Biochemist: What is the target?

Structural biologist: A PAP2 family protein from Prevotellaceae, or possibly one domain of it.

Biochemist: And the site? Here are the sequences.

Target: MKRVKLIFLLFFTTFSMIATAQANKSYHGDGIDDYLRFVPFTSVFALKAIGVESTHSWKQLTLRAAASGAMTAGITFTLKQIIHKKRPDGTNRQAFPSGHTSFAFAGATVLCKEYGSVSPWIAVAGYGVATATAISRVCRHRHDWTDVAVGAGIGILSTEACYRLGDLLTGEKSKYSVAVAPNGLQLIVKL

Starting binder, a 64-residue minibinder: SPFLEMMMTLYNIHEKMVKELREDLEEELEKGPGEEGKEEIEAAFLIIAIVHAAFLTSMKAQLQ

Computed backbone of the complex, before any changes:
């Protein structure tokens, strides 16, 4: 019973925030992207609430997801305020990096870390939604490919960092991680 | 205005939902759940707190 009420609160909150933002915004060309960016993060909690086994407890999952979203949003917002890149459609100078993309990829990475070992299709679907969001941003002339590529990177790396911090604080050993090396990104698998 | 009326309606519903869910969780906690049950209740309180803060922040941003 309480899980159903919590799921309804999550969806009501998300819907209300989207609805009020859409009613108050001056630009209306984002279409379904305004919803797609939330699908991966929402799915993280919805799947656990219906009984799908996650890597972490409710508490740890919530802390890691919240930290990942906040870091992603903070880095993305800060870069937008510093760089002032003009959007391809000319509407403003907040093009770099893509916020819809960074947030969607952060959520997709949380999905992967919590549910990927249960079903890789959950991770595939999460990154699929995030990729569709990125492509839609480019097709709508809101961003170029650099904006969405860097946005995806911010989302993935912020989430990896927050999960690494969570592992350190709890003493938990990570099954695998992404590391930054002089030659790029590396995937480290621990068994 | 219609926008402000929508905002107040959503706010009132959200506040009621948060209040009722907190009361349900407090009642569940008083029943003496096991360790795993206690962890779930604590996580639910955390989720409610984060969601409530996000909602209020969003509402404040829309009124500016």
């Amino acid at each position: 019973m309480k899980r159903v009420k919590l799921i309804f609160l999550l969806f009501f909150t998300t819907f209300s925030m989207i609805a009020t933002a859409q009613a108050n915004k001056s630009y209306h060309g984002d279409g379904i992207d305004d919803y797609l960016r939330f699908v991966p993060f929402t799915s993280v909690f919805a799947l656990k609430a219906i009984g799908v086994e996650s890597t972490h407890s409710w508490k740890q999952l919530t802390l890691r997801a919240a930290a990942s979203g906040a870091m992603t949003a903070g880095i993305t917002f800060t870069l937008k305020q510093i760089i002032h890149k003009k959007r391809p459609d000319g509407t403003n100078r907040q093009a770099f990096p893509s916020g819809h993309t960074s947030f969607a990829f952060a959520g997709a990475t949380v999905l992967c870390k919590e549910y990927g070992s249960v079903s890789p299709w959950i991770a595939v679907a999460g990154y699929g939604v995030a990729t569709a969001t990125a492509i839609s941003r480019v097709c709508r002339h809101r961003h170029d490919w650099t904006d969405v590529a860097v946005g995806a990177g911010i989302g993935i790396l912020s989430t990896e960092a927050c999960y690494r911090l969570g592992d350190l604080l709890t003493g938990e050993k990570s099954k695998y991680s992404v590391a930054v090396a002089p030659n790029g990104l590396q995937l480290i698998v621990k068994l | 205005s219609p926008f402000l009326e929508m905002m107040m309606t959503l706010y009132n519903i959200h506040e009621k939902m948060v209040k009722e869910l907190r009361e349900d969780l407090e009642e569940e906690l008083e029943k003496g759940p096991g360790e795993e049950g206690k962890e779930e209740i604590e996580a639910a309180f955390l989720i409610i707190a984060i969601v409530h803060a996000a909602f209020l922040t969003s509402m404040k941003a829309q009124l500016q």

Structural biologist: The site is mostly helical, covering the target's N-terminal stretch through Asn24, plus Phe45, Ala49 and parts of Ser57 to Ala66. The starting binder has no reliable placement there. All structures and binding effects are a model's predictions, presumably reasonable but never measured.

Biochemist: With the start as the reference, what does L10H+H14L+I48L do?

Structural biologist: Predicted affinity falls. A leucine and a histidine trade places in the binder's first helix, and a hydrophobic side chain changes shape in its second. Neither design docks convincingly, so contacts cannot explain the difference.

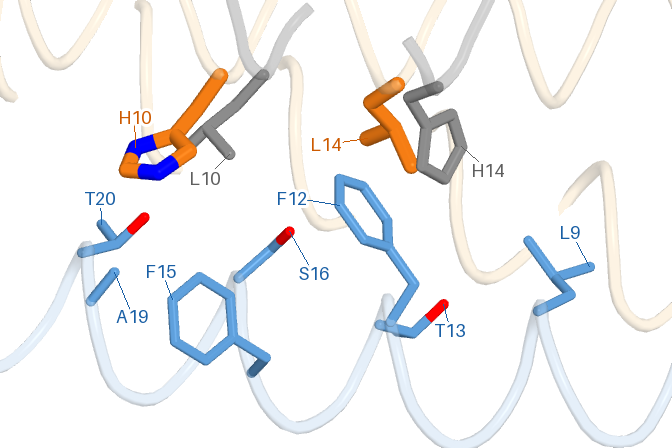
H14L and L10H near target Leu9, Phe12, Thr13 and Ser16, with old side chains gray, new ones orange and target residues blue. Throughout, dashed lines are the polar contacts of just the one model drawn; the text follows the consensus of the predictions, so the two can differ.

Biochemist: How about E20D+E39D?

Structural biologist: Predicted affinity rises, and this mutant becomes the reference. Both acids get shorter, and the binder now has a defined placement. Asp20, in the first helix, makes no lasting target contact. Asp39, in the second, hydrogen-bonds to target Ser57 and the backbone of Trp58 and Lys59, and rests against Lys59. A short carboxylate suits backbone NH groups at the start of a helix, so Asp39 is the likelier contributor, though the replacements come together.

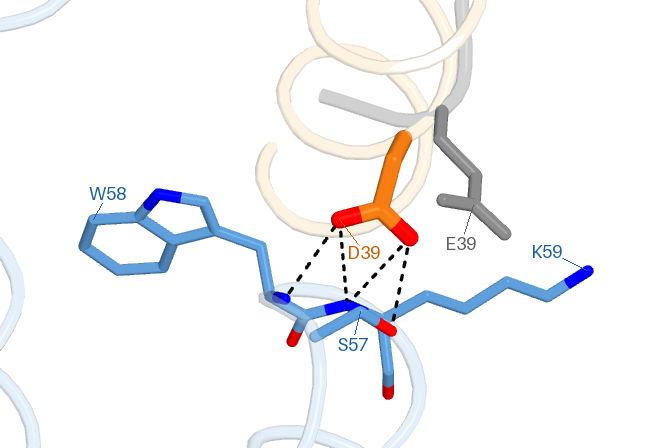
E39D beside target Ser57, Trp58 and Lys59.

Biochemist: What happens with F3Y+M7F+E40M?

Structural biologist: Predicted affinity falls sharply. In the reference's first helix, Phe3 lies against target Ala23 and Asn24, and Met7 against Thr20. Glu40, in the second, touches target Lys2 and Trp58 and forms a salt bridge with Arg3. Methionine cannot make that bridge, and the bulkier aromatics may fit poorly. The mutant has no dependable placement.

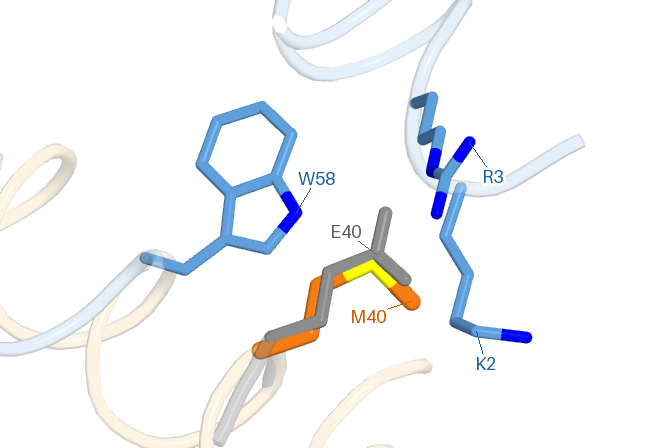
E40M with target Lys2, Arg3 and Trp58.

Biochemist: And H14L+I47T?

Structural biologist: There is a large fall in predicted affinity, and the docking becomes uncertain. The reference's His14 sits against target Leu9, Phe12 and Thr13, hydrogen-bonding to Thr13, which leucine's side chain cannot do. Its second-helix Ile47 meets target Leu6, Phe45 and Thr62, a largely hydrophobic patch that smaller, polar threonine probably fills less well.

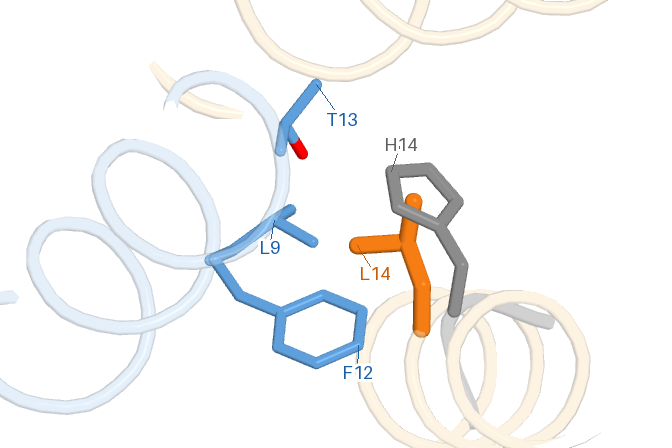
H14L, overlaid on the reference pose, with target Leu9, Phe12 and Thr13.

Biochemist: What of A54Q+F55L, in the second helix?

Structural biologist: Predicted affinity falls. In the reference, Ala54 touches target Met17, while Phe55 covers Thr13 and Ser16. Glutamine may crowd a close approach, and leucine offers less surface than the ring. With no trustworthy model of the mutant complex, both ideas are inferences.

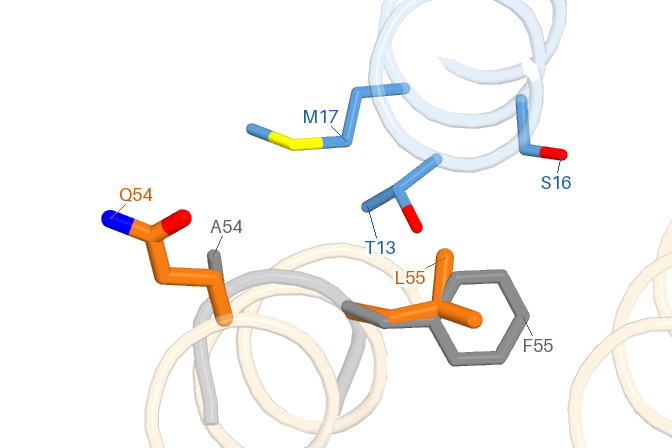
F55L and A54Q near target Thr13, Ser16 and Met17.

Biochemist: How does E40R+I47V+Q62E fare?

Structural biologist: Its predicted affinity falls steeply, and no clear binding mode remains. Arginine puts a positive charge where Glu40 pairs with target Arg3, and valine trims Ile47's hydrophobic bulk. Near the end of the binder's second helix, Gln62 lies on target Thr20 and Ala21 and hydrogen-bonds with Asn24; glutamate lacks its amide donor. Any of these could hurt.

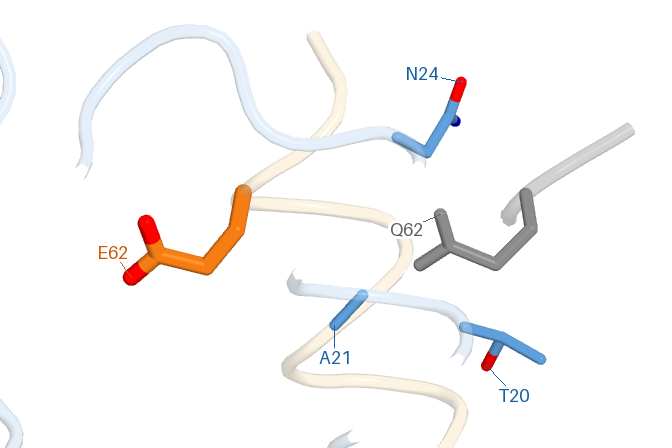
Q62E, overlaid on the reference pose, with target Thr20, Ala21 and Asn24.

Biochemist: What about M17F+D39E?

Structural biologist: Predicted affinity falls a long way. The binder's Met17, in the first helix, nestles among target Phe8, Leu9 and Phe12, where a rigid ring may be hard to accommodate. Restoring glutamate at 39 probably disturbs the hydrogen bonds around target Ser57. The mutant cannot be placed reliably.

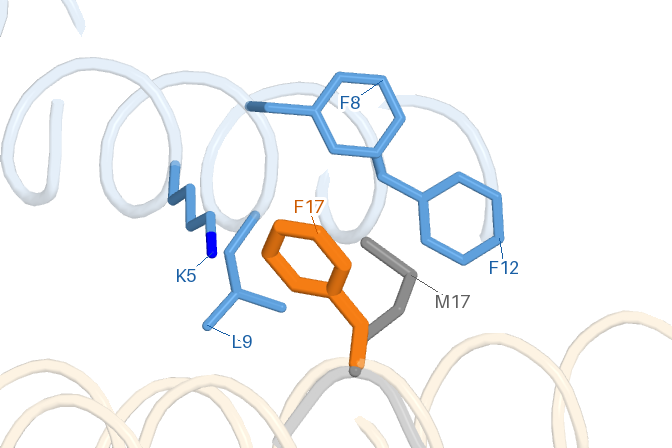
M17F with target Lys5, Phe8, Leu9 and Phe12.

Biochemist: And M17L+A53G+A54I?

Structural biologist: Here predicted affinity falls, and the placement is unresolved. Leucine keeps binder position 17 hydrophobic. The reference's Ala53 has no persistent target contact, but glycine can weaken a helix. Isoleucine adds branched bulk where Ala54 meets target Met17. The effects cannot be separated.

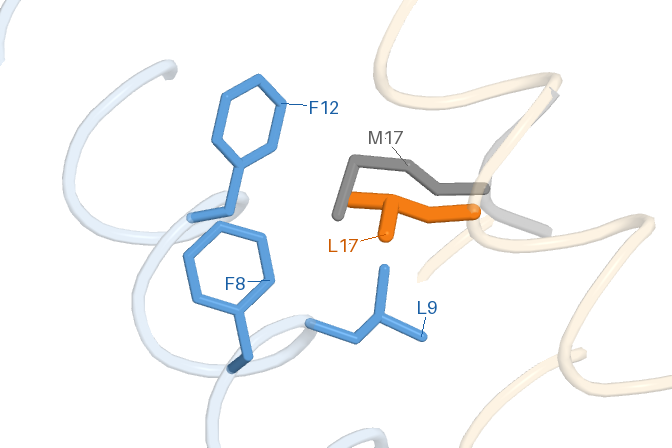
M17L with target Phe8, Leu9 and Phe12.

Biochemist: What does D39E+S58T give?

Structural biologist: A fall in predicted affinity, with no convincing docking. The reference's second-helix Ser58 touches target Met17, and threonine's extra methyl might crowd it. Both mutants restoring Glu39 lose the defined placement, suggesting that aspartate's length suits the target backbone at Trp58 and Lys59, although each carries another replacement.

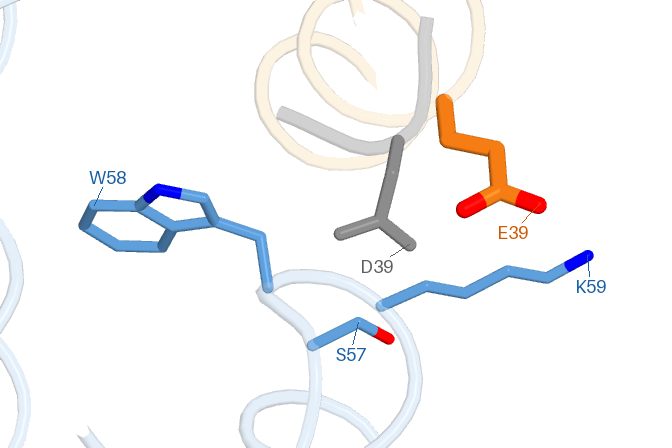
D39E with target Ser57, Trp58 and Lys59.

Biochemist: How about F3A+L10F+D24Q, all in the first helix?

Structural biologist: Predicted affinity falls heavily. Alanine removes most of the side chain that meets target Ala23 and Asn24. Phenylalanine enlarges Leu10, which contacts target Phe12 and Ser16. Glutamine removes the charge behind Asp24's salt bridge with target Lys5. The mutant's position is too uncertain to show which matters.

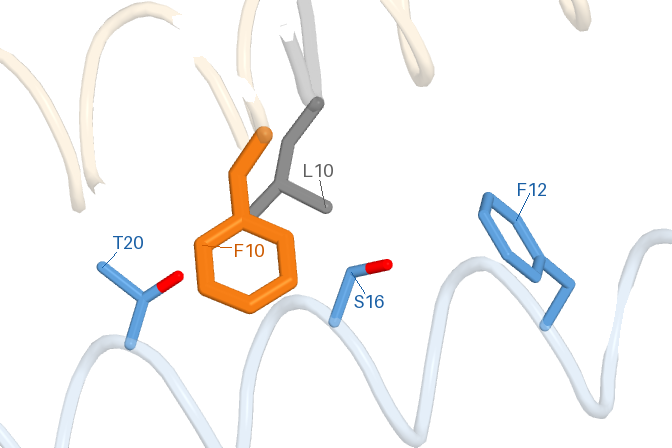
L10F with target Phe12, Ser16 and Thr20.

Biochemist: What comes of F3E+G37E+E40D?

Structural biologist: Predicted affinity again falls sharply, leaving no settled placement. A charge replaces Phe3's nonpolar surface beside target Ala23. The reference's Gly37, early in the second helix, makes no stable target contact. Asp40 keeps the negative charge but may be too short for target Lys2 and Arg3.

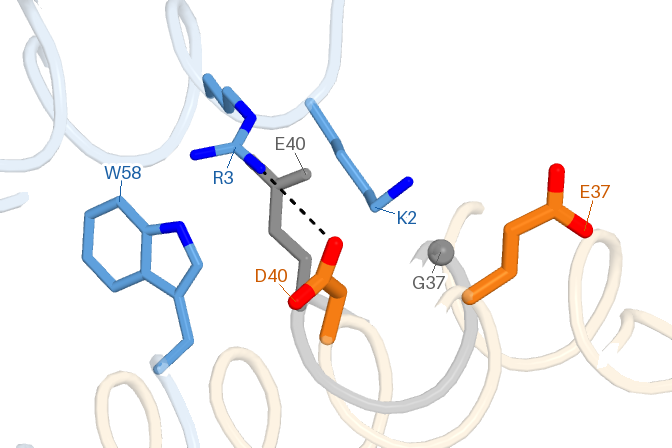
E40D and G37E near target Lys2, Arg3 and Trp58.

Biochemist: And D24E+A54G?

Structural biologist: Predicted affinity falls. Glutamate could in principle keep Asp24's bridge to target Lys5, though with different geometry. Glycine removes the methyl touching target Met17 and may loosen the helix. The docking is unreliable, but larger and smaller residues at binder position 54 have both accompanied losses, hinting that alanine fits well.

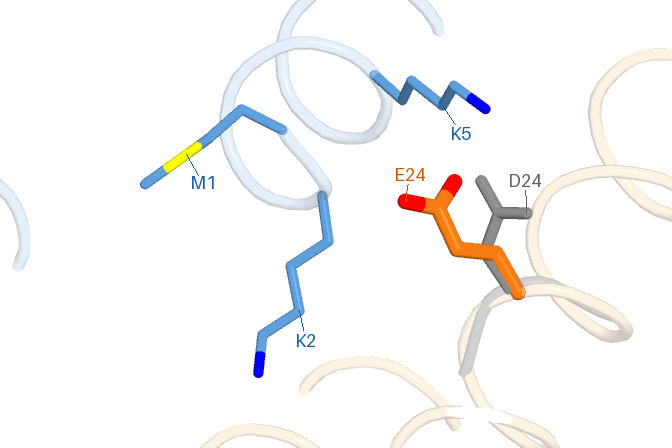
D24E, overlaid on the reference pose, with target Met1, Lys2 and Lys5.

Biochemist: What about L10P+E40R+I50D?

Structural biologist: The fall in predicted affinity is large, and no credible complex emerges. Proline probably distorts the first helix where Leu10 meets target Phe12 and Ser16. Arg40 would face the target's positive Lys2 and Arg3. Aspartate puts a charge in place of second-helix Ile50, which only grazes target Ala66.

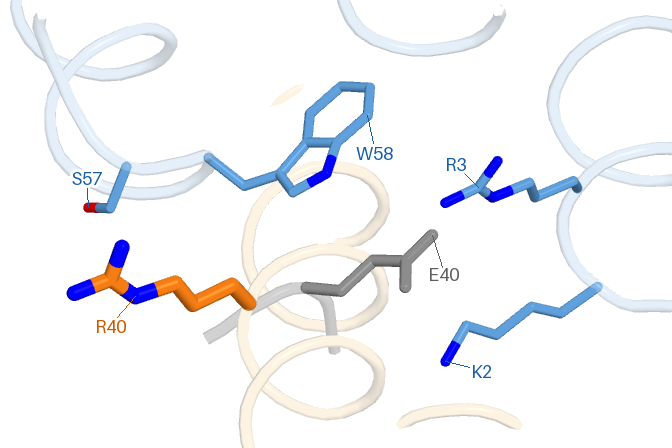
E40R, overlaid on the reference pose, with target Lys2, Arg3, Ser57 and Trp58.

Biochemist: How does A43Q+L46S do?

Structural biologist: Predicted affinity falls. In the reference's second helix, Ala43 sits against target Trp58, and Leu46 against Thr62 and Leu63. Glutamine may be too big beside the tryptophan, while serine gives up hydrophobic surface. The mutant lacks a firm placement to confirm either idea.

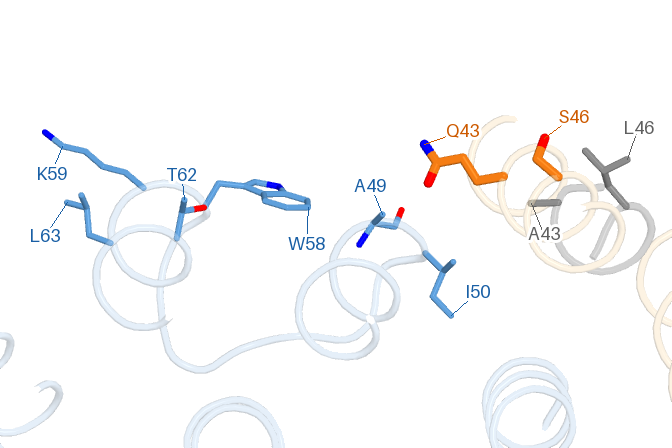
A43Q and L46S near target Trp58, Lys59, Thr62 and Leu63.

Biochemist: And F3M+M17L+A44L?

Structural biologist: Predicted affinity rises, making this the reference. The binder's Met3 keeps Phe3's contact with target Ala23 and trades Asn24 for Thr20. Leu17 retains target Phe8, Leu9 and Phe12, so the earlier loss with M17L may stem from its companions. In the second helix, Ala44 only brushes target Leu6, whereas Leu44 reaches Lys2, Leu6 and Trp58. Filling that space plausibly helps, but it is not tested alone.

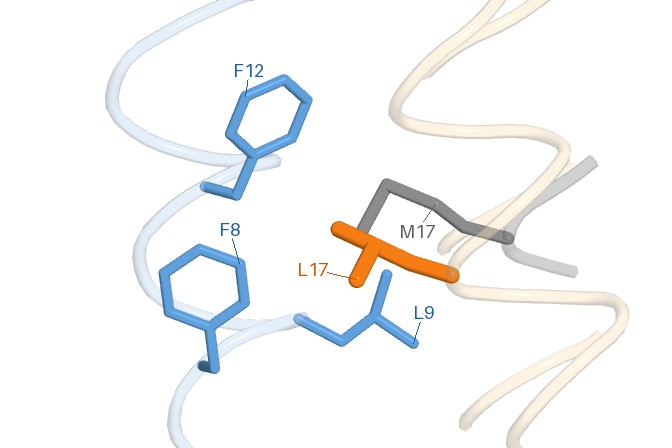
M17L against target Phe8, Leu9 and Phe12.

Biochemist: What does S1N+K31E+I48V do?

Structural biologist: Predicted affinity rises, and the mutant takes over as the reference. Binder positions 1, at the terminus, and 31, in the first helix, make no sustained target contact before or after. Val48, like Ile48, just skims target Leu9. The contacts don't explain this gain.

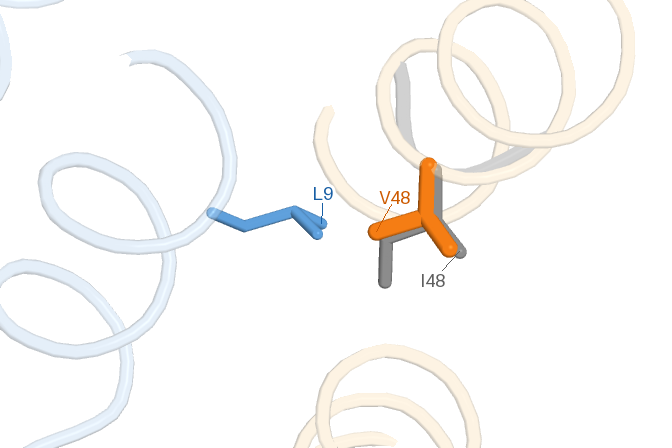
I48V beside target Leu9.

Biochemist: How about L10F+L44Y?

Structural biologist: This pair gives a rise in predicted affinity and becomes the reference. The binder's Phe10 keeps Leu10's contacts with target Phe12 and Ser16 and adds Phe15, so its earlier mutant probably suffers from F3A or D24Q. Tyr44 keeps target Lys2, Leu6 and Trp58 and adds Arg3. Rings suit both aromatic neighbours and the long stems of basic side chains, so either replacement could help. Elsewhere, binder Met3 gains target Asn24 and Met7 gains Thr20, while binder Leu25 loses target Lys2 and Phe55 loses Thr13.

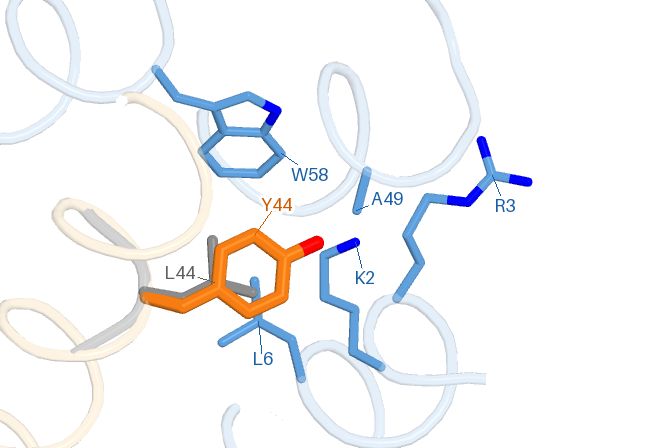
L44Y with target Lys2, Arg3, Leu6, Ala49 and Trp58.

Biochemist: Which design is best overall?

Structural biologist: That one. It carries S1N+F3M+L10F+M17L+E20D+K31E+E39D+A44Y+I48V, with a confidently modelled interface and predicted affinity far above the start.

Final binder: NPMLEMMMTFYNIHEKLVKDLREDLEEELEEGPGEEGKDEIEAYFLIVAIVHAAFLTSMKAQLQ

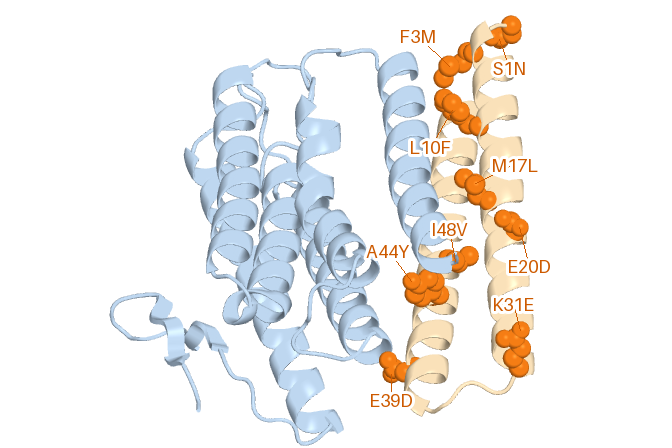
The final complex, with the target pale blue, the binder pale orange and side chains that differ from the start as orange spheres.

Biochemist: So what does this target want from a binder?

Structural biologist: The predictions favor hydrophobic coverage of its N-terminal helix, with polar anchors at the edges. On the binder's first helix, Phe10 and Leu17 cover the target patch of Phe8, Leu9, Phe12 and Phe15, while His14 hydrogen-bonds to target Thr13. Flexible methionines at binder positions 3, 6 and 7 meet target Thr20.

On the second helix, they favor an aromatic at 44 beside target Leu6 and Trp58, and sizeable aliphatic residues at 46 and 47 around target Thr62. Small residues suit 43, against target Trp58, and 54 and 58, against target Met17.

Among polar contacts, short Asp39 meets target Ser57 and the neighbouring backbone, and Gln62 pairs with target Asn24. Binder acids answer the target's lysines: Asp24 with Lys5, Glu28 and Glu40 with Lys2 in the final model, and Glu42 with Lys59.

Biochemist: And what should a design avoid?

Structural biologist: The predictions disfavor lengthening Asp39, shortening Glu40 or removing or reversing its charge, putting polar residues at hydrophobic contacts, and introducing proline or glycine within the helices. Every mutant combines replacements, so these preferences remain inferences, and a replacement found in a losing mutant can still belong in a better design.